# An antibody Fv against an Acidobacteriota SHSP domain

A glutamate on a β-strand, reached by both antibody chains, marks this binding site. The target is an SHSP domain-containing protein from unclassified Acidobacteriota, possibly just one domain of it. All structures and binding effects here come from a prediction model, so they are plausible guesses rather than measurements.

Target sequence: MYFEFQTEPRQGATWTAVVDVCEREMEIVIFVETPGVDRSDLQLSWNDGVLMISGHKRQEPPDCKMATYLCVERFHGRFHREIAIGIPIDHKRARAELKDGLLRIHLPKLASKPEVSNIPIS

Starting Fv: VH: EVQLVESGGGLVQPGGSLRLSCAASGFTLSDYYIHWVRQAPGKGLEWVASILVEVGVTSYADSVKGRFTISADTSKNTAYLQMNSLRAEDTAVYYCARSLTPYNSKSSSYLSMAYWGQGTLVTVSS VL: DIQMTQSPSSLSASVGDRVTITCRASQSIIGLFAWYQQKPGKAPKLLIYSDGKLASGVPSRFSGSRSGTDFTLTISSLQPEDFATYYCQQILSSTQYTFGQGTKVEIK

Co-folded model of the target and the binder:
Amino acid sequence: MYFEFQTEPRQGATWTAVVDVCEREMEIVIFVETPGVDRSDLQLSWNDGVLMISGHKRQEPPDCKMATYLCVERFHGRFHREIAIGIPIDHKRARAELKDGLLRIHLPKLASKPEVSNIPIS
Amino acid sequence: EVQLVESGGGLVQPGGSLRLSCAASGFTLSDYYIHWVRQAPGKGLEWVASILVEVGVTSYADSVKGRFTISADTSKNTAYLQMNSLRAEDTAVYYCARSLTPYNSKSSSYLSMAYWGQGTLVTVSS
Amino acid sequence: DIQMTQSPSSLSASVGDRVTITCRASQSIIGLFAWYQQKPGKAPKLLIYSDGKLASGVPSRFSGSRSGTDFTLTISSLQPEDFATYYCQQILSSTQYTFGQGTKVEIK
């Protein structure tokens, strides 16, 4: 174990969201642990095969001023994660749902058929 | 002209520490992913650590977590790799590398390792 | 534990030959791939990035593709300057960069 218990609230650092990436036949599903993250503080974007997951987990209120922290392990503040996906994804049909602190992202695969074009005859 | 120059390599005993520098010129270091990649003598490439100053993130390979720290000094346009608790298996040429495009380029090319320094040798031997 | 295995580990070929190097992941390949060339005593050079795009200044005889569980680098007509070791790389996230073990190409 290369770390010791933290006794001070963490501040200022961007932390890396914890994820699971699951491949199904027709989609990629990504699970993101986001306990205590409000939907309004969460951003998802897709650019050129990269899914970006970012947001902000609000810090606890200062009403804990009269307490001594004995162990501090929870992350606060800005968070960030990038998942690179090189297989074809229909990003326009991507969807996400946030429930009970779990963000579930569905990335449908594009059909594997090559683009079909008809040559018009006039 | 984009340049990366590594320095700070040398001979060190097991358990020792060493700080590598990656001096950048021709670009603003904080806008790009900066990586450290190492290559043991006669072996392949191994990613070690990455930093993106603009977003405030760092990441590490499992083999170095808790022992190595990547950082940067934007006023000197320089990235660093602080290596502690060195082991014989850390012996390698250490390269720094920059991504092809800036982080916010809206292109996956910012995850590539496009520009490389010439490396600095770290030897961990008793 | 995702590993990238390149085939072959070394090869000899003549100038003008078509050369194919394959890189296989231990699991399904869903990430982005890249290919690097490294000559003795030199830093690696990016050849192919993202979905098979050629890096600036790389000759068109180089191409990269994905098929099933494989990443493939093809040199359509081997040149004397292509003597080098080639590394594949899969990028799964900003925290997961995995290189293959390398393929040494020798020109007869």

Heavy and light chain residues carry the prefixes H: and L: and are numbered sequentially along each chain; target residues have no prefix. The glutamate is Glu82. Each variant is built on and compared with the reference, the best design so far.

## H:p.Pro102Ser + L:p.Ser94Asp

What do a serine in CDR-H3 and an aspartate in CDR-L3 do?

Predicted affinity increases, and this variant becomes the reference. L:Asp94 keeps the serine's backbone hydrogen bond with Glu82 and adds a salt bridge to Arg81, which may outweigh having its charge near Glu82. H:102 has no steady target contact in either form, though its contribution cannot be excluded.

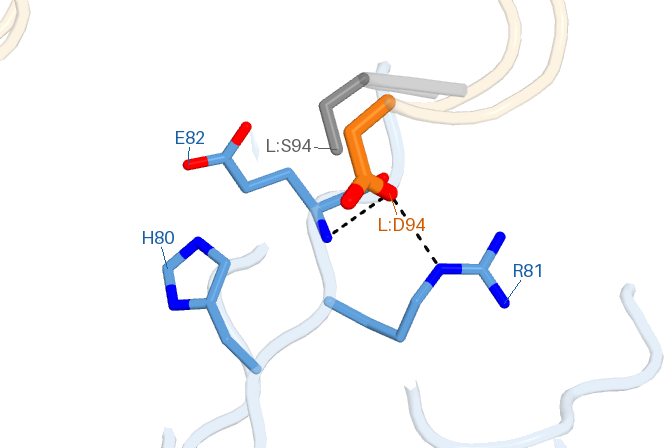
L:p.Ser94Asp beside His80, Arg81 and Glu82, with the old side chain gray, the new one orange and target residues blue. In every panel, a dashed line is a polar contact in that particular model; the text counts only contacts that most of the models share.

## H:p.Leu111Asn + L:p.Ser93Gly

How do asparagine in CDR-H3 and glycine in CDR-L3 fare?

The variant is far less likely to bind, by the model, which finds no reliable placement for it. In the reference, H:Leu111 grazes Val50, Glu82 and Ala84, while L:Ser93 hydrogen-bonds to Arg81 and rests on Ile83. Either lost hydrophobic cover or a floppier loop could be responsible.

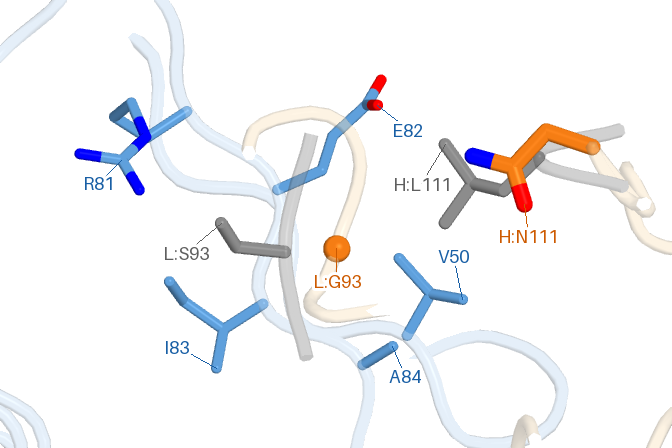
H:p.Leu111Asn + L:p.Ser93Gly laid onto the earlier pose, with Val50, Arg81, Glu82, Ile83 and Ala84.

## L:p.Thr95Trp

What happens when CDR-L3 takes a tryptophan?

Predicted binding is much weaker. Threonine's hydrogen bond to Arg81 gives way to packing against Thr16 and Arg81 and a bond to the Glu82 backbone. The pose shifts, and contacts with Thr14, Glu23 and Gly86 are lost elsewhere, suggesting that the large indole fits only by displacing the Fv.

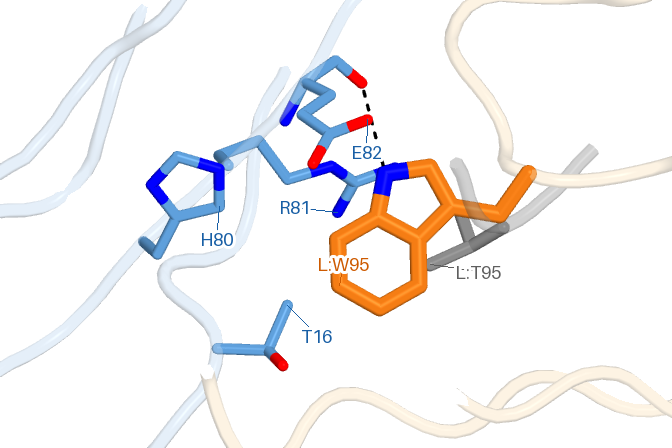
L:p.Thr95Trp with Thr16, His80, Arg81 and Glu82.

## H:p.Tyr33Arg

How does arginine compare with tyrosine in CDR-H1?

The predicted effect is positive, and the substitution is carried forward. Tyrosine's hydrogen bond to Glu82 becomes a salt bridge, so charge complementarity is the likely reason. Elsewhere, H:Ser107 gains a hydrogen bond to Asp48 and L:Arg66 leaves Ile87.

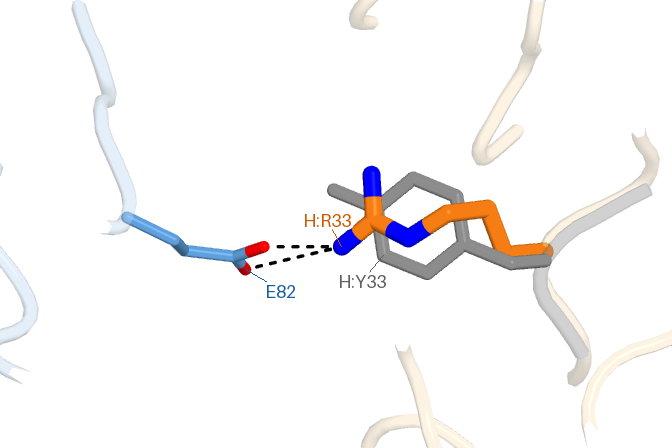
H:p.Tyr33Arg with Glu82.

## H:p.Ser107Glu + L:p.Ile30Leu

What follows from glutamate in CDR-H3 and leucine in CDR-L1?

Predicted affinity decreases sharply, and no trustworthy pose emerges. H:Ser107 hydrogen-bonds to Asp48 in the reference, so a glutamate there might be repelled. L:Ile30 lies against Glu23, Ile28 and Ile87, and this variant alone cannot separate the two changes.

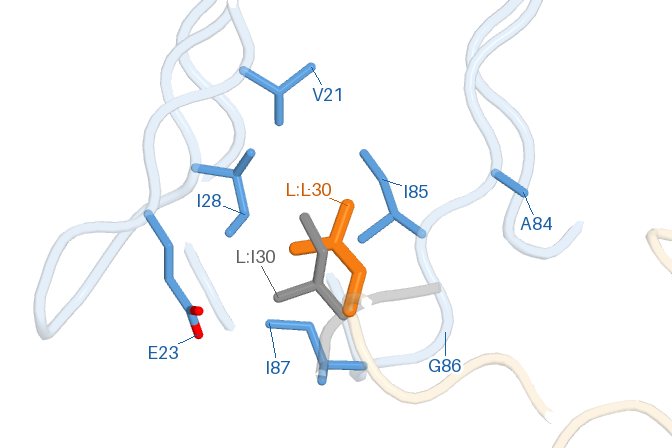
L:p.Ile30Leu with Val21, Glu23, Ile28 and Ala84 through Ile87.

## H:p.Ser109Gly + H:p.Tyr110Arg + L:p.Ile29Ser

How does the model respond to two changes in CDR-H3 and one in CDR-L1?

Predicted binding is stronger, and all three enter the reference. H:Arg110 replaces tyrosine's hydrogen bond to Glu82 with a salt bridge and lies against Met52. H:109 remains without steady contact, and L:29 still only brushes Ile87.

Elsewhere, H:Leu111 settles onto Val50 and Glu82 and L:Lys53 pairs with Asp48, while H:Gly56, H:Tyr103 and H:Ser107 lose contacts. The arginine is a plausible cause of the gain, but it is not tested alone.

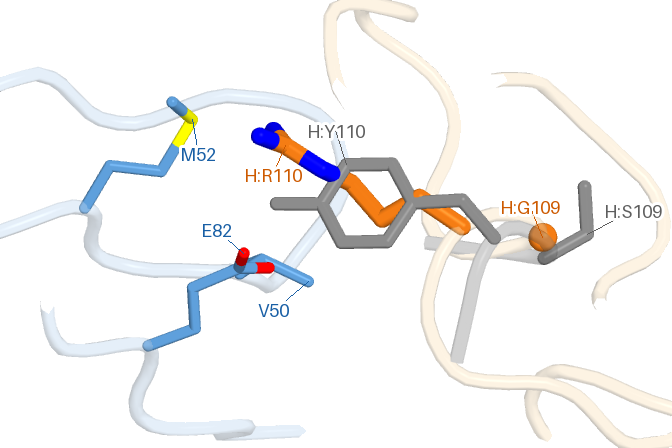
H:p.Ser109Gly + H:p.Tyr110Arg with Val50, Met52 and Glu82.

## L:p.Leu32Met + L:p.Thr95Tyr

What comes of methionine in CDR-L1 and tyrosine in CDR-L3?

Predicted affinity is about the same, so the reference stays. L:Met32 keeps leucine's contact with Ala84 and exchanges Gly86 for Gly49 and Ile85. L:Tyr95 trades the Arg81 hydrogen bond for packing on Thr16 and Arg81. That bond thus seems dispensable, and an aromatic ring smaller than tryptophan's can fit in this setting.

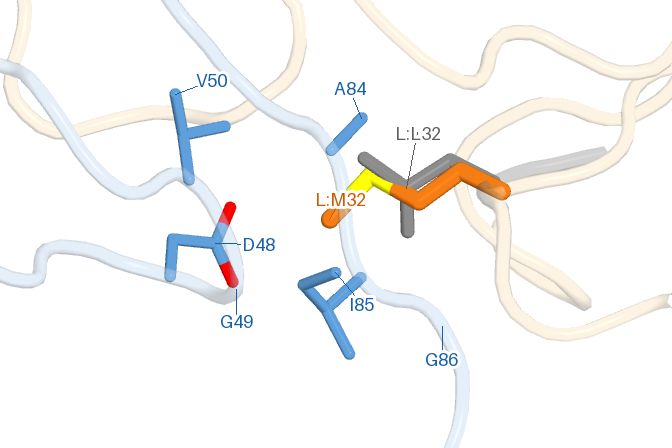
L:p.Leu32Met with Asp48, Gly49, Val50, Ala84, Ile85 and Gly86.

## L:p.Ile30Leu

What does this CDR-L1 leucine do by itself?

The predicted effect is neutral, and isoleucine is retained. Leucine keeps Ile28, Ile87 and the backbone bond with Gly86, touching Ile85 instead of Glu23, although L:Gly31 loses its own bond to Gly86. Either aliphatic shape appears to suit this greasy patch. That points to H:Glu107 in the earlier paired variant, though the reference has since changed.

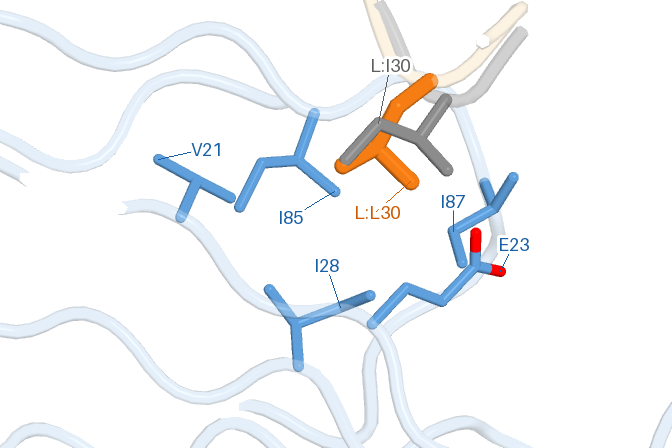
L:p.Ile30Leu with Val21, Glu23, Ile28, Ile85 and Ile87.

## H:p.Leu52His + H:p.Lys106Thr + L:p.Asp94Tyr

What is the effect of changing CDR-H2, CDR-H3 and CDR-L3 together?

The predicted effect is strongly negative. H:52 remains marginal near His80, and H:106 still touches Asn47. L:Tyr94, however, loses the Arg81 salt bridge and the hydrogen bonds to the Glu82 backbone, while H:Arg110 leaves Met52. The loss at L:94 is the likeliest explanation, though it is not isolated.

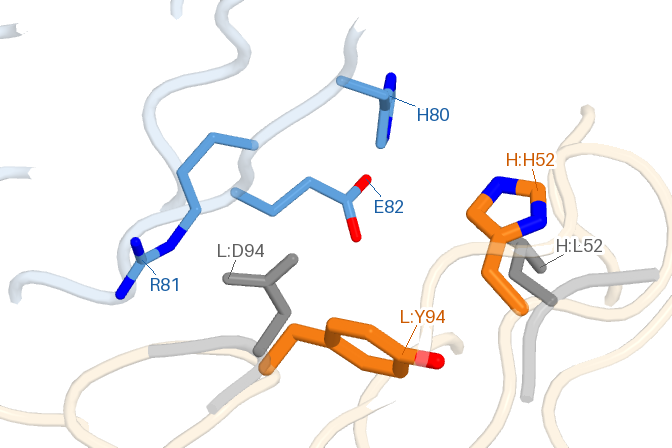
H:p.Leu52His + L:p.Asp94Tyr with His80, Arg81 and Glu82.

## H:p.Val55Ser + L:p.Asp51Arg + L:p.Thr95Gln

How do polar replacements in CDR-H2, CDR-L2 and CDR-L3 play out?

Predicted binding hardly changes, and none is kept. L:Arg51 forms a salt bridge with Asp48 and packs on Gly86, which the aspartate only skimmed. H:Ser55 keeps the backbone bond to Thr14 but loses His80, and L:Gln95 rests on Arg81 without threonine's hydrogen bond. L:Gly31 and L:Leu32 also release Gly86, so gains and losses may cancel.

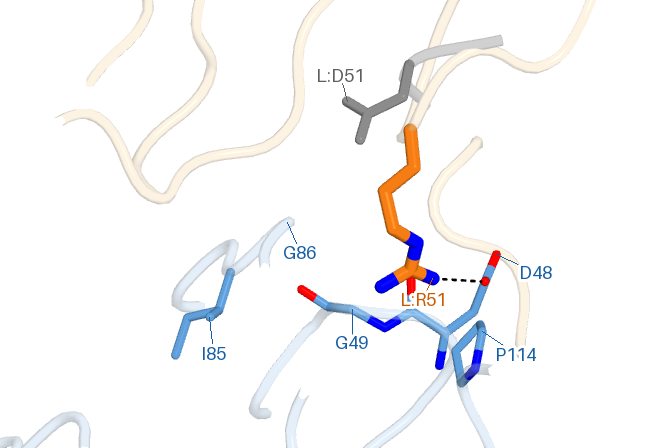
L:p.Asp51Arg with Asp48, Gly49, Ile85, Gly86 and Pro114.

## H:p.Val55Leu + H:p.Ser107Leu

What do leucines in CDR-H2 and CDR-H3 change?

By the model, the variant is about as likely to bind, and the reference stands. H:Leu55 reproduces valine's contacts with Thr14 and His80. H:Ser107 by now only skims Asp48, and leucine makes no steady contact, so little seems to be at stake in either swap.

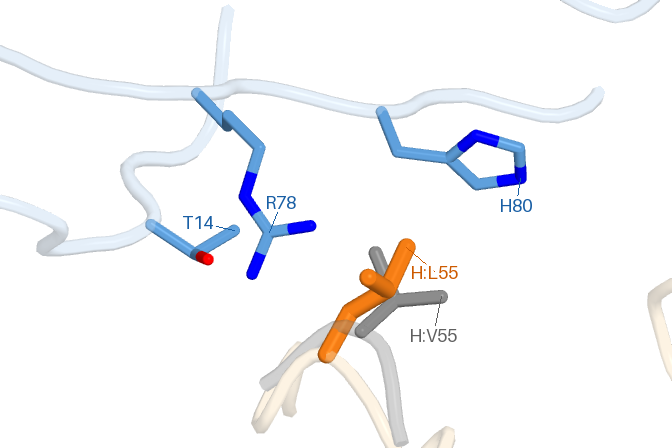
H:p.Val55Leu with Thr14, Arg78 and His80.

## H:p.Arg33Tyr + L:p.Ser93Pro

What if CDR-H1 returns to tyrosine while CDR-L3 takes a proline?

There is a large decrease in predicted affinity. H:33 goes from a salt bridge back to a hydrogen bond with Glu82, undoing an earlier gain. L:Pro93 leaves Ile83 for Val21 and makes a backbone bond with Ala84, while L:Leu92 loses its own. Proline may distort the loop's pairing with the strand, and both substitutions could contribute.

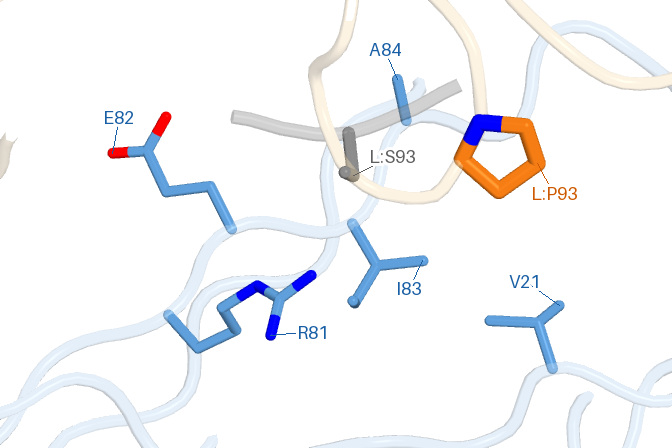
L:p.Ser93Pro with Val21, Arg81, Glu82, Ile83 and Ala84.

## H:p.Ser108Asp + L:p.Ile91Arg

How are an acid in CDR-H3 and a base in CDR-L3 received?

Predicted binding is weaker. H:Ser108 hydrogen-bonds to Asp48 through both backbone and side chain; aspartate loses these bonds and puts like charges close together. Contacts with Asn47 and Val50 also go. L:91 barely reaches Ala84 in either form, making the aspartate the more probable cause.

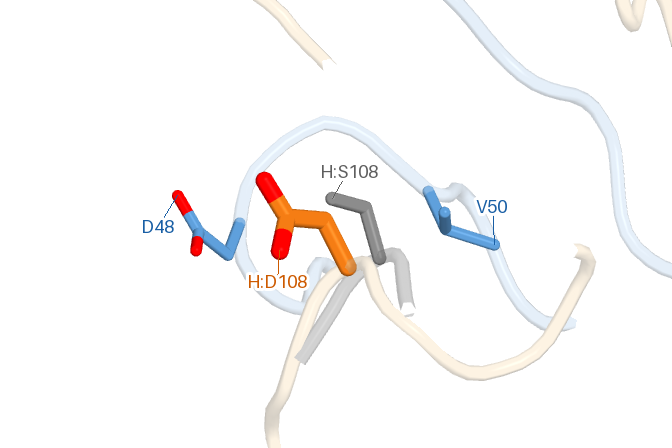
H:p.Ser108Asp with Asp48 and Val50.

## L:p.Asp94Gln + L:p.Thr95Trp

What do glutamine and tryptophan do side by side in CDR-L3?

The model makes this variant much less likely to bind. L:Gln94 keeps the bonds to the Glu82 backbone but loses the Arg81 salt bridge, and L:Trp95 touches Arg81 without hydrogen-bonding to it. Tryptophan alone was already costly, so the glutamine's share is uncertain.

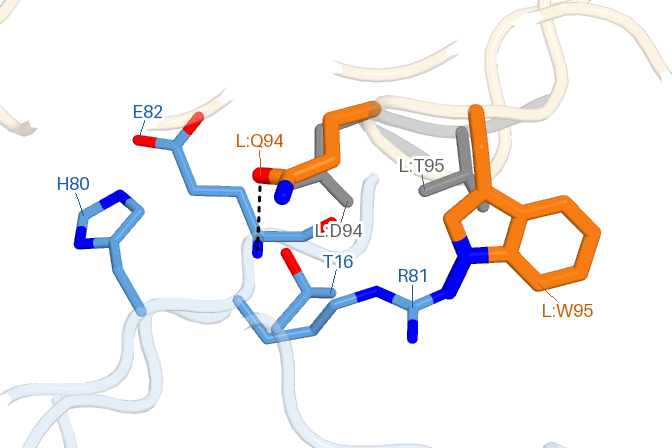
L:p.Asp94Gln + L:p.Thr95Trp with Thr16, His80, Arg81 and Glu82.

## H:p.Tyr33Arg + H:p.Pro102Ser + H:p.Ser109Gly + H:p.Tyr110Arg + L:p.Ile29Ser + L:p.Ser94Asp

The best design overall carries these substitutions. Its predicted binding is far stronger than that of the starting Fv, and its interface is modelled with confidence.

Final Fv: VH: EVQLVESGGGLVQPGGSLRLSCAASGFTLSDYRIHWVRQAPGKGLEWVASILVEVGVTSYADSVKGRFTISADTSKNTAYLQMNSLRAEDTAVYYCARSLTSYNSKSSGRLSMAYWGQGTLVTVSS VL: DIQMTQSPSSLSASVGDRVTITCRASQSSIGLFAWYQQKPGKAPKLLIYSDGKLASGVPSRFSGSRSGTDFTLTISSLQPEDFATYYCQQILSDTQYTFGQGTKVEIK

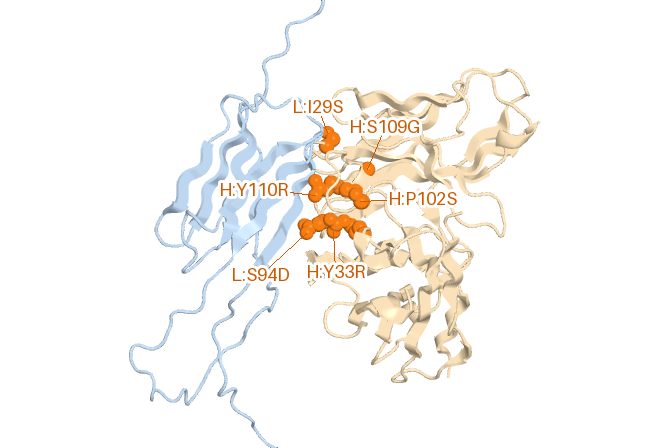
The final complex, with the target pale blue, the binder pale orange and the side chains that differ from the start as orange spheres.

What does this target want from a binder?

The predictions favor matching the charges of the central strand: arginines at H:33 and H:110 for Glu82, and aspartate at L:94 for Arg81. Only the H:33 gain is shown in isolation. They also favor preserving the backbone bonds of L:92 and L:94 with Ala84 and Glu82, and of L:30 with Gly86. Aliphatic side chains suit L:30, against Ile28 and Ile87, and H:111, against Val50. Near Asp48, the preferred design has a hydrogen-bonding serine at H:108 and a lysine at L:53, while H:55 tolerates several side chains.

The clearest thing to avoid is tryptophan at L:95. On evidence from combined substitutions, the predictions also disfavor acids at H:107 or H:108, glycine or proline at L:93, asparagine at H:111, and removing the charge at L:94.